The site considered here, on an AbrB/MazE/SpoVT family DNA-binding domain-containing protein from Nocardia, poses a problem of mixed chemistry. Nonpolar side chains from its helices and strands lie beside charged and polar groups, and a binder must cover the former without leaving the latter buried and unpaired.

The target sequence is: MEIHVRPSSTLPLMSISVINDRGRVAAASTLALLKWHAHQPISFTVDGQLLVVTVSDTASKLRIDAHHHLYIPSELRSRLHIKSGDRILLVASEEHRNLVVYPPHALVTALFSQDPSVWLRL

The starting design, a 67-residue minibinder, is: SAAEYYRALLRVEARIETQPPSESIRELAFIAAGFLRELGRDDSPEARAVMEYLVRLLQLLLDRAAR

Here is the predicted structure of the unmutated complex.
């Protein structure tokens, strides 16, 4: 059966923000796309040079704050070489229900890979 | 300077319809590497505009590549 309705394909939304000295980065536009609210429990997974953020069903201690900022714990900042003042790329995918965090070095590496799937692994 | 990086992005956009997306992404990669090394911690409105423009062009190119 041929379906005339085009399949929904949600392209990722990208935004760039500066992480502050408390490890927080503004994420309002990407969180709005994902419909993730203030105080939403979240979890972090390190994937190579990237940090993948998902909704947590557990009693996670990590939550989106009241100003729609993400707190990146200092352990993860150290592991990913993130410093205060760094420009952080945020990539939100409704399709994969995640937010991917690119530190500056990961952004540069991804651009030079010229492989679109690096950006679409959302 | 931020102005020089911004003008480089304008040149990428001007060629976006006449070259493969992979070439435009490669040009963005060189601009990003240079900008982040030189002005990565510059919080001026001009530096913010460069990175926002770069990200907008990247999103456009990836949208085209996904089709």

The binder meets the target through helix 2, helix 3 and the loop between them. Each candidate is made from, and compared with, the working design, meaning the best so far, and all mutations are in the binder. Every structure and outcome is a computed prediction, with no affinity measurement behind it.

## Candidate 1: I25→F

I25→F is a winner by a wide margin in predicted binding. In helix 2, isoleucine rests against target L111, whereas phenylalanine reaches target Q114 and P116. Binder R26 also meets Q114, although binder Q59 loses a hydrogen bond to the backbone of target M14. The broad ring plausibly covers the proline and its surroundings better than a branched chain does. The mutation is retained.

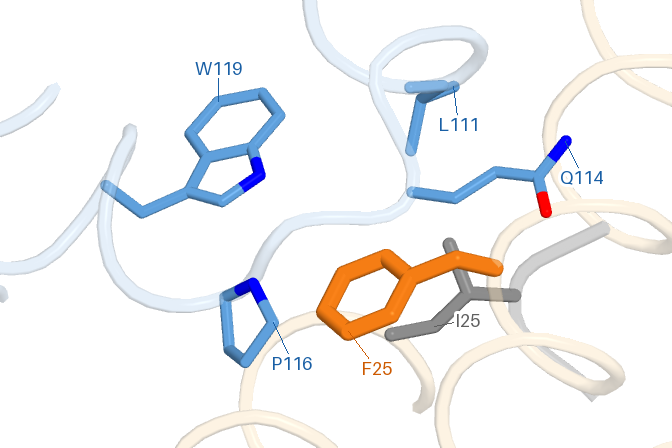
I25→F is shown with target L111, Q114, P116 and W119, the old side chain in gray, the new in orange and target residues in blue. The close-ups each come from a single predicted structure, whose polar contacts are dashed; some don't hold up in repeat predictions, and the text doesn't count them.

## Candidate 2: L28→Y and F30→Y

Applied together, L28→Y and F30→Y are predicted to be highly detrimental to binding. In helix 2, L28 grazes target L111 and F30 lies against target F112. The variant cannot be placed reliably on the target, so contacts cannot explain the result or assign it to either tyrosine.

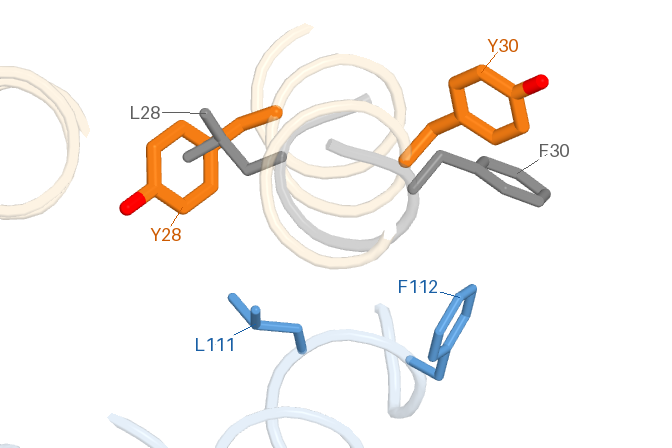
L28→Y and F30→Y are shown with target L111 and F112.

## Candidate 3: L58→I and D63→E

With L58→I and D63→E, the complex is expected to form more readily. Both helix 3 positions keep their target partners: M14, L111 and W119 for residue 58, and L11 for residue 63. Binder F25 gains target L111, while binder F35 and L62 lose target R87 and M14, respectively. Isoleucine's branching may suit this nonpolar patch, but its effect cannot be separated from that of the longer acid. Both mutations are carried forward.

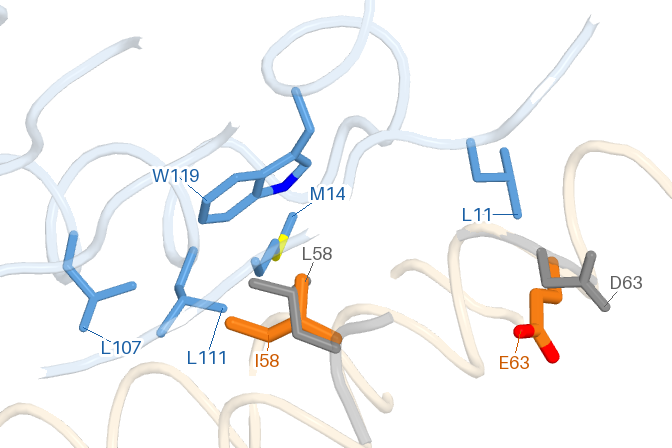
L58→I and D63→E are shown with target L11, M14, L111 and W119.

## Candidate 4: E52→P

Following E52→P, the target is predicted to be bound far worse than by the working design. The glutamate only brushes target I16, and the variant yields no dependable binding geometry. Proline lacks an amide hydrogen and probably disrupts helix 3.

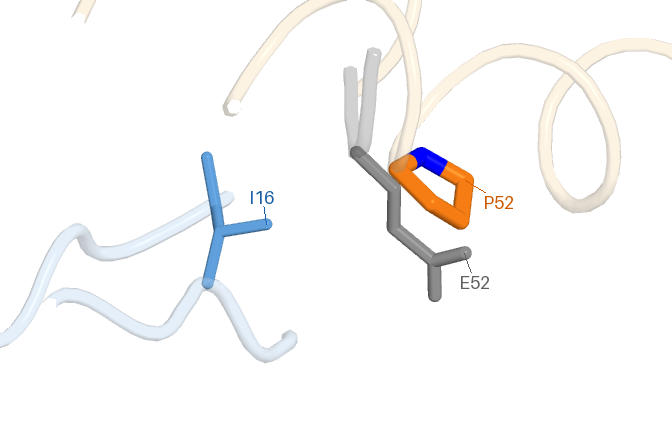
E52→P is shown near target I16, with the variant laid onto the earlier design's pose.

## Candidate 5: F25→H and E52→S

F25→H with E52→S probably impairs binding, as modelled. Histidine keeps target Q114, P116 and W119 but not L111, and serine gives up a marginal contact with target I16. Binder L62 exchanges target P116 for L120, and binder E63 and A65 lose their contacts. A smaller, more polar ring may cover the patch less well, although serine's weaker preference for helices could also contribute.

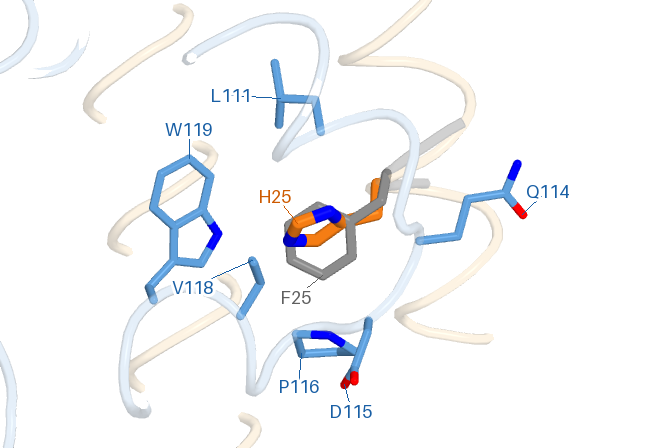
F25→H is shown with target L111, Q114, P116 and W119.

## Candidate 6: A29→S and I58→L

A29→S with I58→L loses heavily in predicted binding. In helix 2, alanine sits against target L111 and F112; serine keeps L111 and hydrogen-bonds to its backbone, but loses F112. The restored leucine retains target M14 and W119 without L111, and binder Q59 no longer rests on M14. Burying a hydroxyl may cost more than its bond repays, though the reversion may share responsibility.

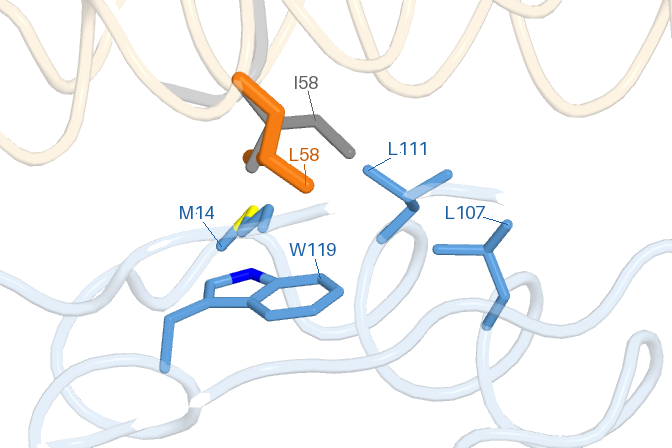
I58→L is shown with target M14, L107, L111 and W119.

## Candidate 7: L62→F

In this binder, L62→F is predicted to be strongly detrimental. The helix 3 leucine contacts target P116 and W119, and phenylalanine adds target M14 and L120. However, binder F25 loses target Q114 and binder A65 loses target P116, suggesting that the ring gains its contacts by displacing its neighbours.

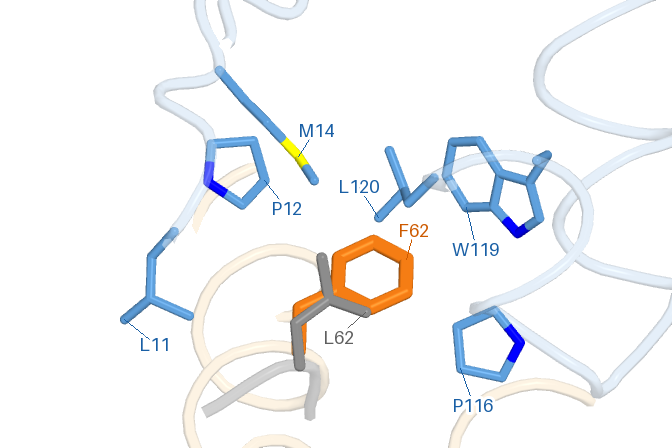
L62→F is shown with target M14, P116, W119 and L120.

## Candidate 8: M51→Y

If the binder undergoes M51→Y, the complex is expected to form less readily. Tyrosine preserves this helix 3 position's contacts with target I16 and R87, adding target L107 and a hydrogen bond to the R87 backbone. Binder F25, however, loses target W119. Flexible methionine may let the whole interface settle better than a rigid ring does.

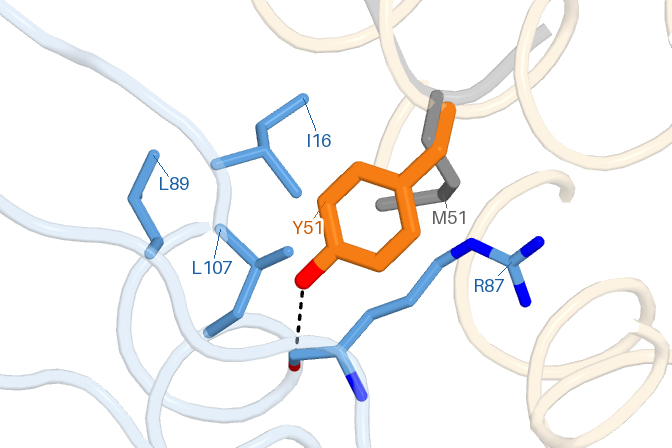
M51→Y is shown with target I16, R87, L89 and L107.

## Candidate 9: F25→Y and Q59→S

After F25→Y and Q59→S, the target is predicted to be bound about as well as before. Tyrosine holds target Q114 and P116 but releases L111 and W119. In helix 3, serine loses glutamine's hydrogen bond to the target P12 backbone and scarcely reaches target M14. That bond appears dispensable here, perhaps offset by binder S22 settling against Q114. Neither mutation is kept.

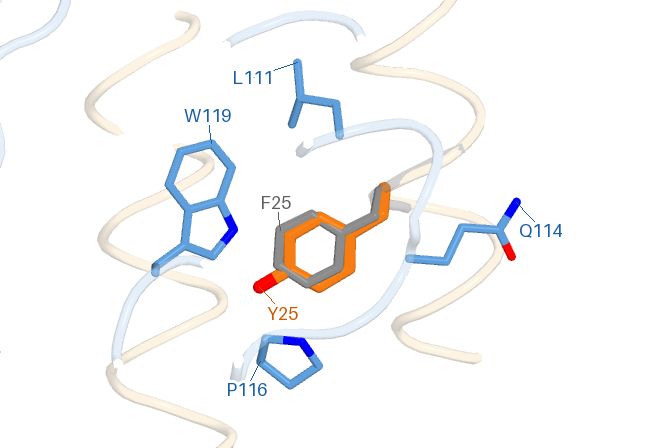
F25→Y is shown with target L111, Q114, P116 and W119.

## Candidate 10: S22→R

S22→R probably makes no difference to computed binding. In helix 2, arginine turns a glancing contact with target Q114 into a fuller one, but restraining so flexible a chain may cancel the benefit. Serine stays.

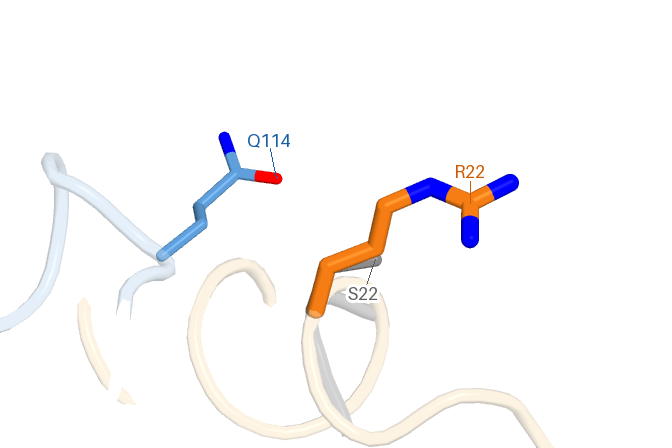
S22→R is shown with target Q114.

## Candidate 11: Q59→F and A65→L

Q59→F with A65→L counts as a large loss for predicted binding. Phenylalanine leaves glutamine's target partners, P12 and M14, for P7 and L11, while leucine, late in helix 3, keeps alanine's contact with target P116. Binder F25 loses target P116 and W119, and binder R26 loses target Q114. Added bulk on helix 3 may therefore unseat helix 2, though neither mutation is isolated.

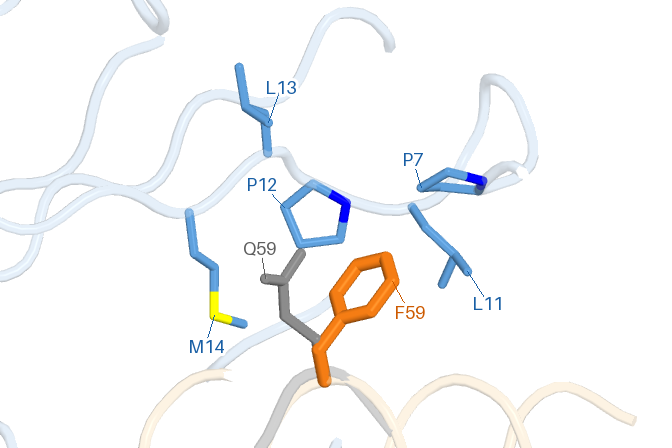
Q59→F is shown with target P7, L11, P12 and M14.

## Candidate 12: S22→R and R48→D

Applied jointly, S22→R and R48→D are predicted to be neutral. Arginine again lies against target Q114, and in helix 3 aspartate replaces a like charge near target R87 with a salt bridge. Weaker packing may offset this pairing, since binder F25 loses target P116 and W119. The working design is unchanged.

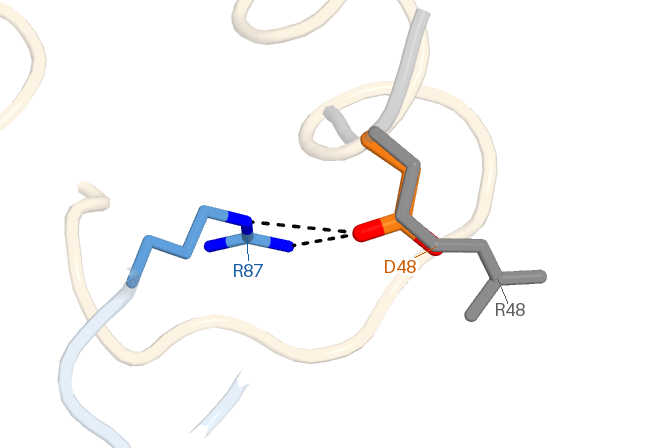
R48→D is shown with target R87.

## Candidate 13: L36→V and D42→E

With L36→V and D42→E, the complex is expected to form about as readily. Valine in helix 2 keeps target P104 and adds V108. In the loop, glutamate preserves the backbone hydrogen bond to target R87, which need not depend on side-chain length. These conservative mutations are tolerated but not adopted.

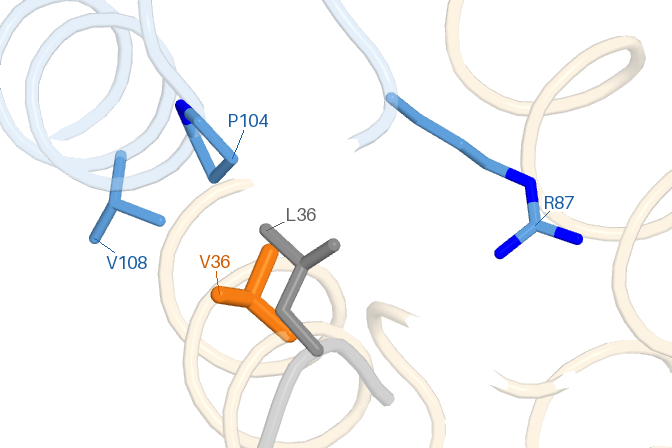
L36→V is shown with target R87, P104 and V108.

## Candidate 14: P21→I and A29→G

Following P21→I and A29→G, the target is predicted to be bound better than by the working design. Early in helix 2, proline has no stable partner, whereas isoleucine meets target P116, and binder S22 gains a backbone hydrogen bond to target Q114. Glycine only skims target V108 and alanine's former partners, L111 and F112. Added nonpolar cover, a closer approach of the helix, or both could account for the gain. Both mutations are retained.

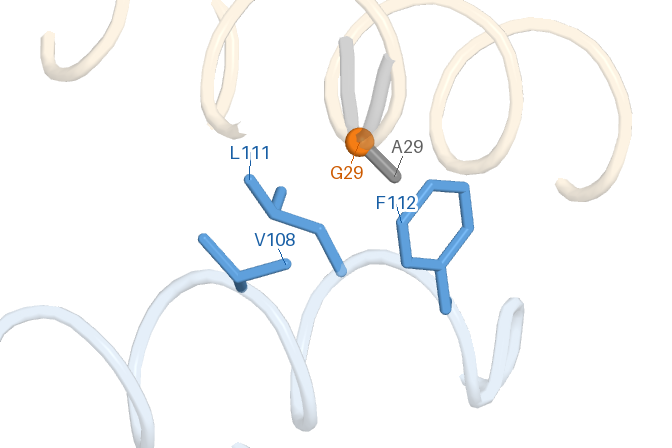
A29→G is shown with target V108, L111 and F112.

## Candidate 15: A32→W and G40→Q

A32→W with G40→Q probably weakens binding, as modelled. In helix 2, alanine hardly reaches target V108 and L111; tryptophan engages both, along with target I16, R87 and L107, and hydrogen-bonds to the target P104 backbone. Glutamine keeps the loop's backbone bond to R87, but binder S22 loses its bond to target Q114. The indole may wedge the helix outward, or the loop may need glycine's flexibility.

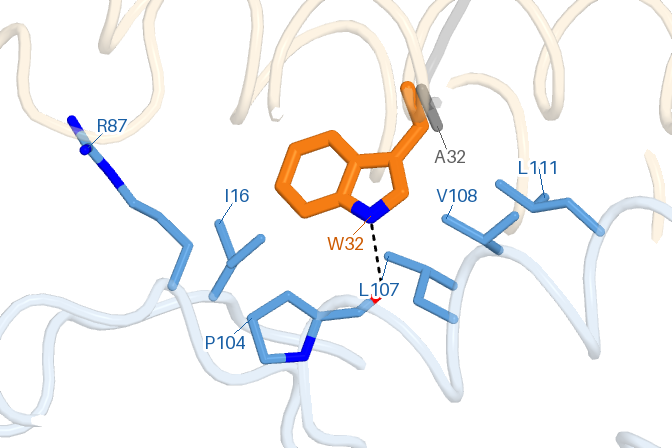
A32→W is shown with target I16, R87, P104, L107, V108 and L111.

## Candidate 16: R41→E and L54→I

R41→E with L54→I can be called neutral for predicted binding. The loop arginine forms a salt bridge with target D86, a hydrogen bond to the target S84 backbone and a contact with target G85, all of which glutamate loses. Isoleucine in helix 3 drops a faint contact with target L111. The loop's polar interactions may contribute little because water competes for them. Neither mutation is kept.

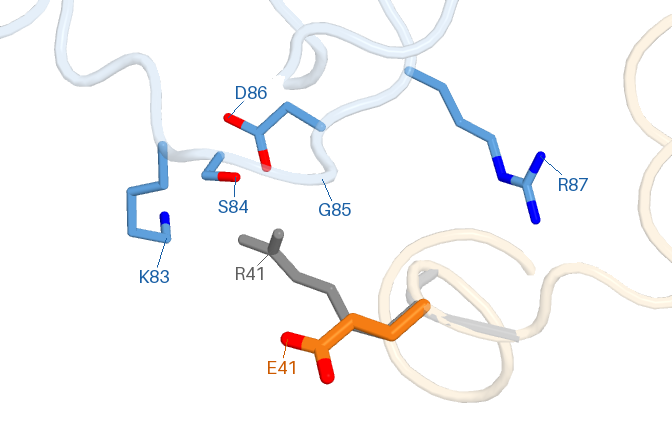
R41→E is shown with target S84, G85 and D86.

## Candidate 17: I58→W

Applied to the working design, I58→W is predicted to be severely detrimental. Tryptophan keeps target L111 and W119 but trades M14 for L107 and A110. Binder F25 loses target L111 and W119, and binder I21 loses target P116, suggesting that the indole crowds helix 2 away.

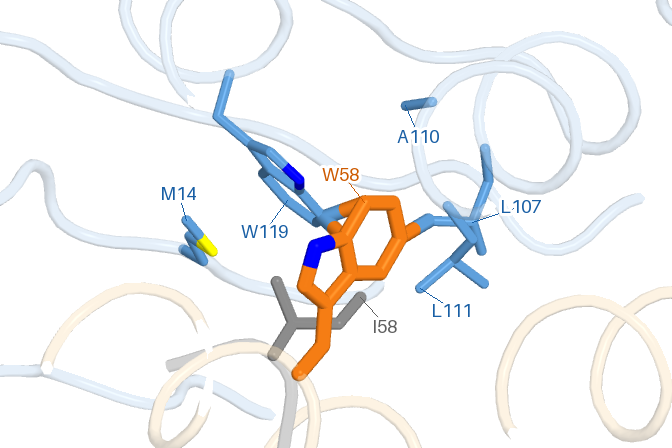
I58→W is shown with target M14, L107, A110, L111 and W119.

## The resulting design

Candidate 14 is the best overall, with far better predicted binding than the start and a confidently modelled interface. It carries P21→I, I25→F, A29→G, L58→I and D63→E.

Its sequence is: SAAEYYRALLRVEARIETQPISESFRELGFIAAGFLRELGRDDSPEARAVMEYLVRLIQLLLERAAR

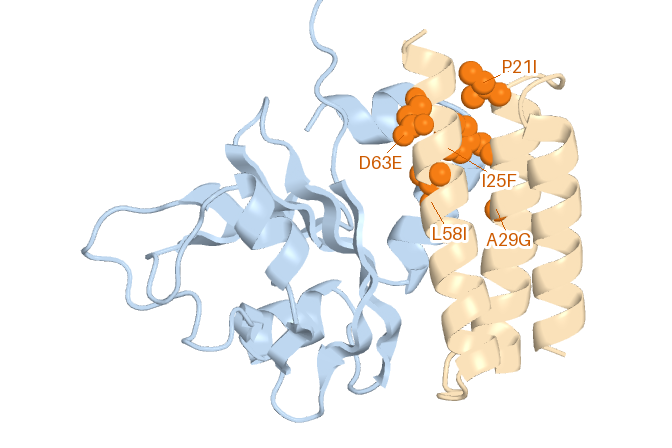
The final complex is shown with the target in pale blue, the binder in pale orange and the side chains that differ from the start as orange spheres.

The predictions favor a binder that closely fits the nonpolar surface around target M14, L111, P116 and W119. The clearest preference is for phenylalanine at binder position 25, supported by moderately sized aliphatic chains at 58 and 62 and by methionine at 51, against target I16 and R87. Isoleucine at 21 with glycine at 29 is favored only as a pair, as is isoleucine at 58 with glutamate at 63. The binder loop holds target R87 through backbone hydrogen bonds, while candidates that add or remove a nearby salt bridge show little net change.

The predictions disfavor proline within helix 3 and aromatic replacements at binder positions 51, 58 and 62, with less direct evidence against new aromatics at 28, 32 and 59. On this surface, a larger side chain appears to help only where it leaves the neighbouring packing largely intact.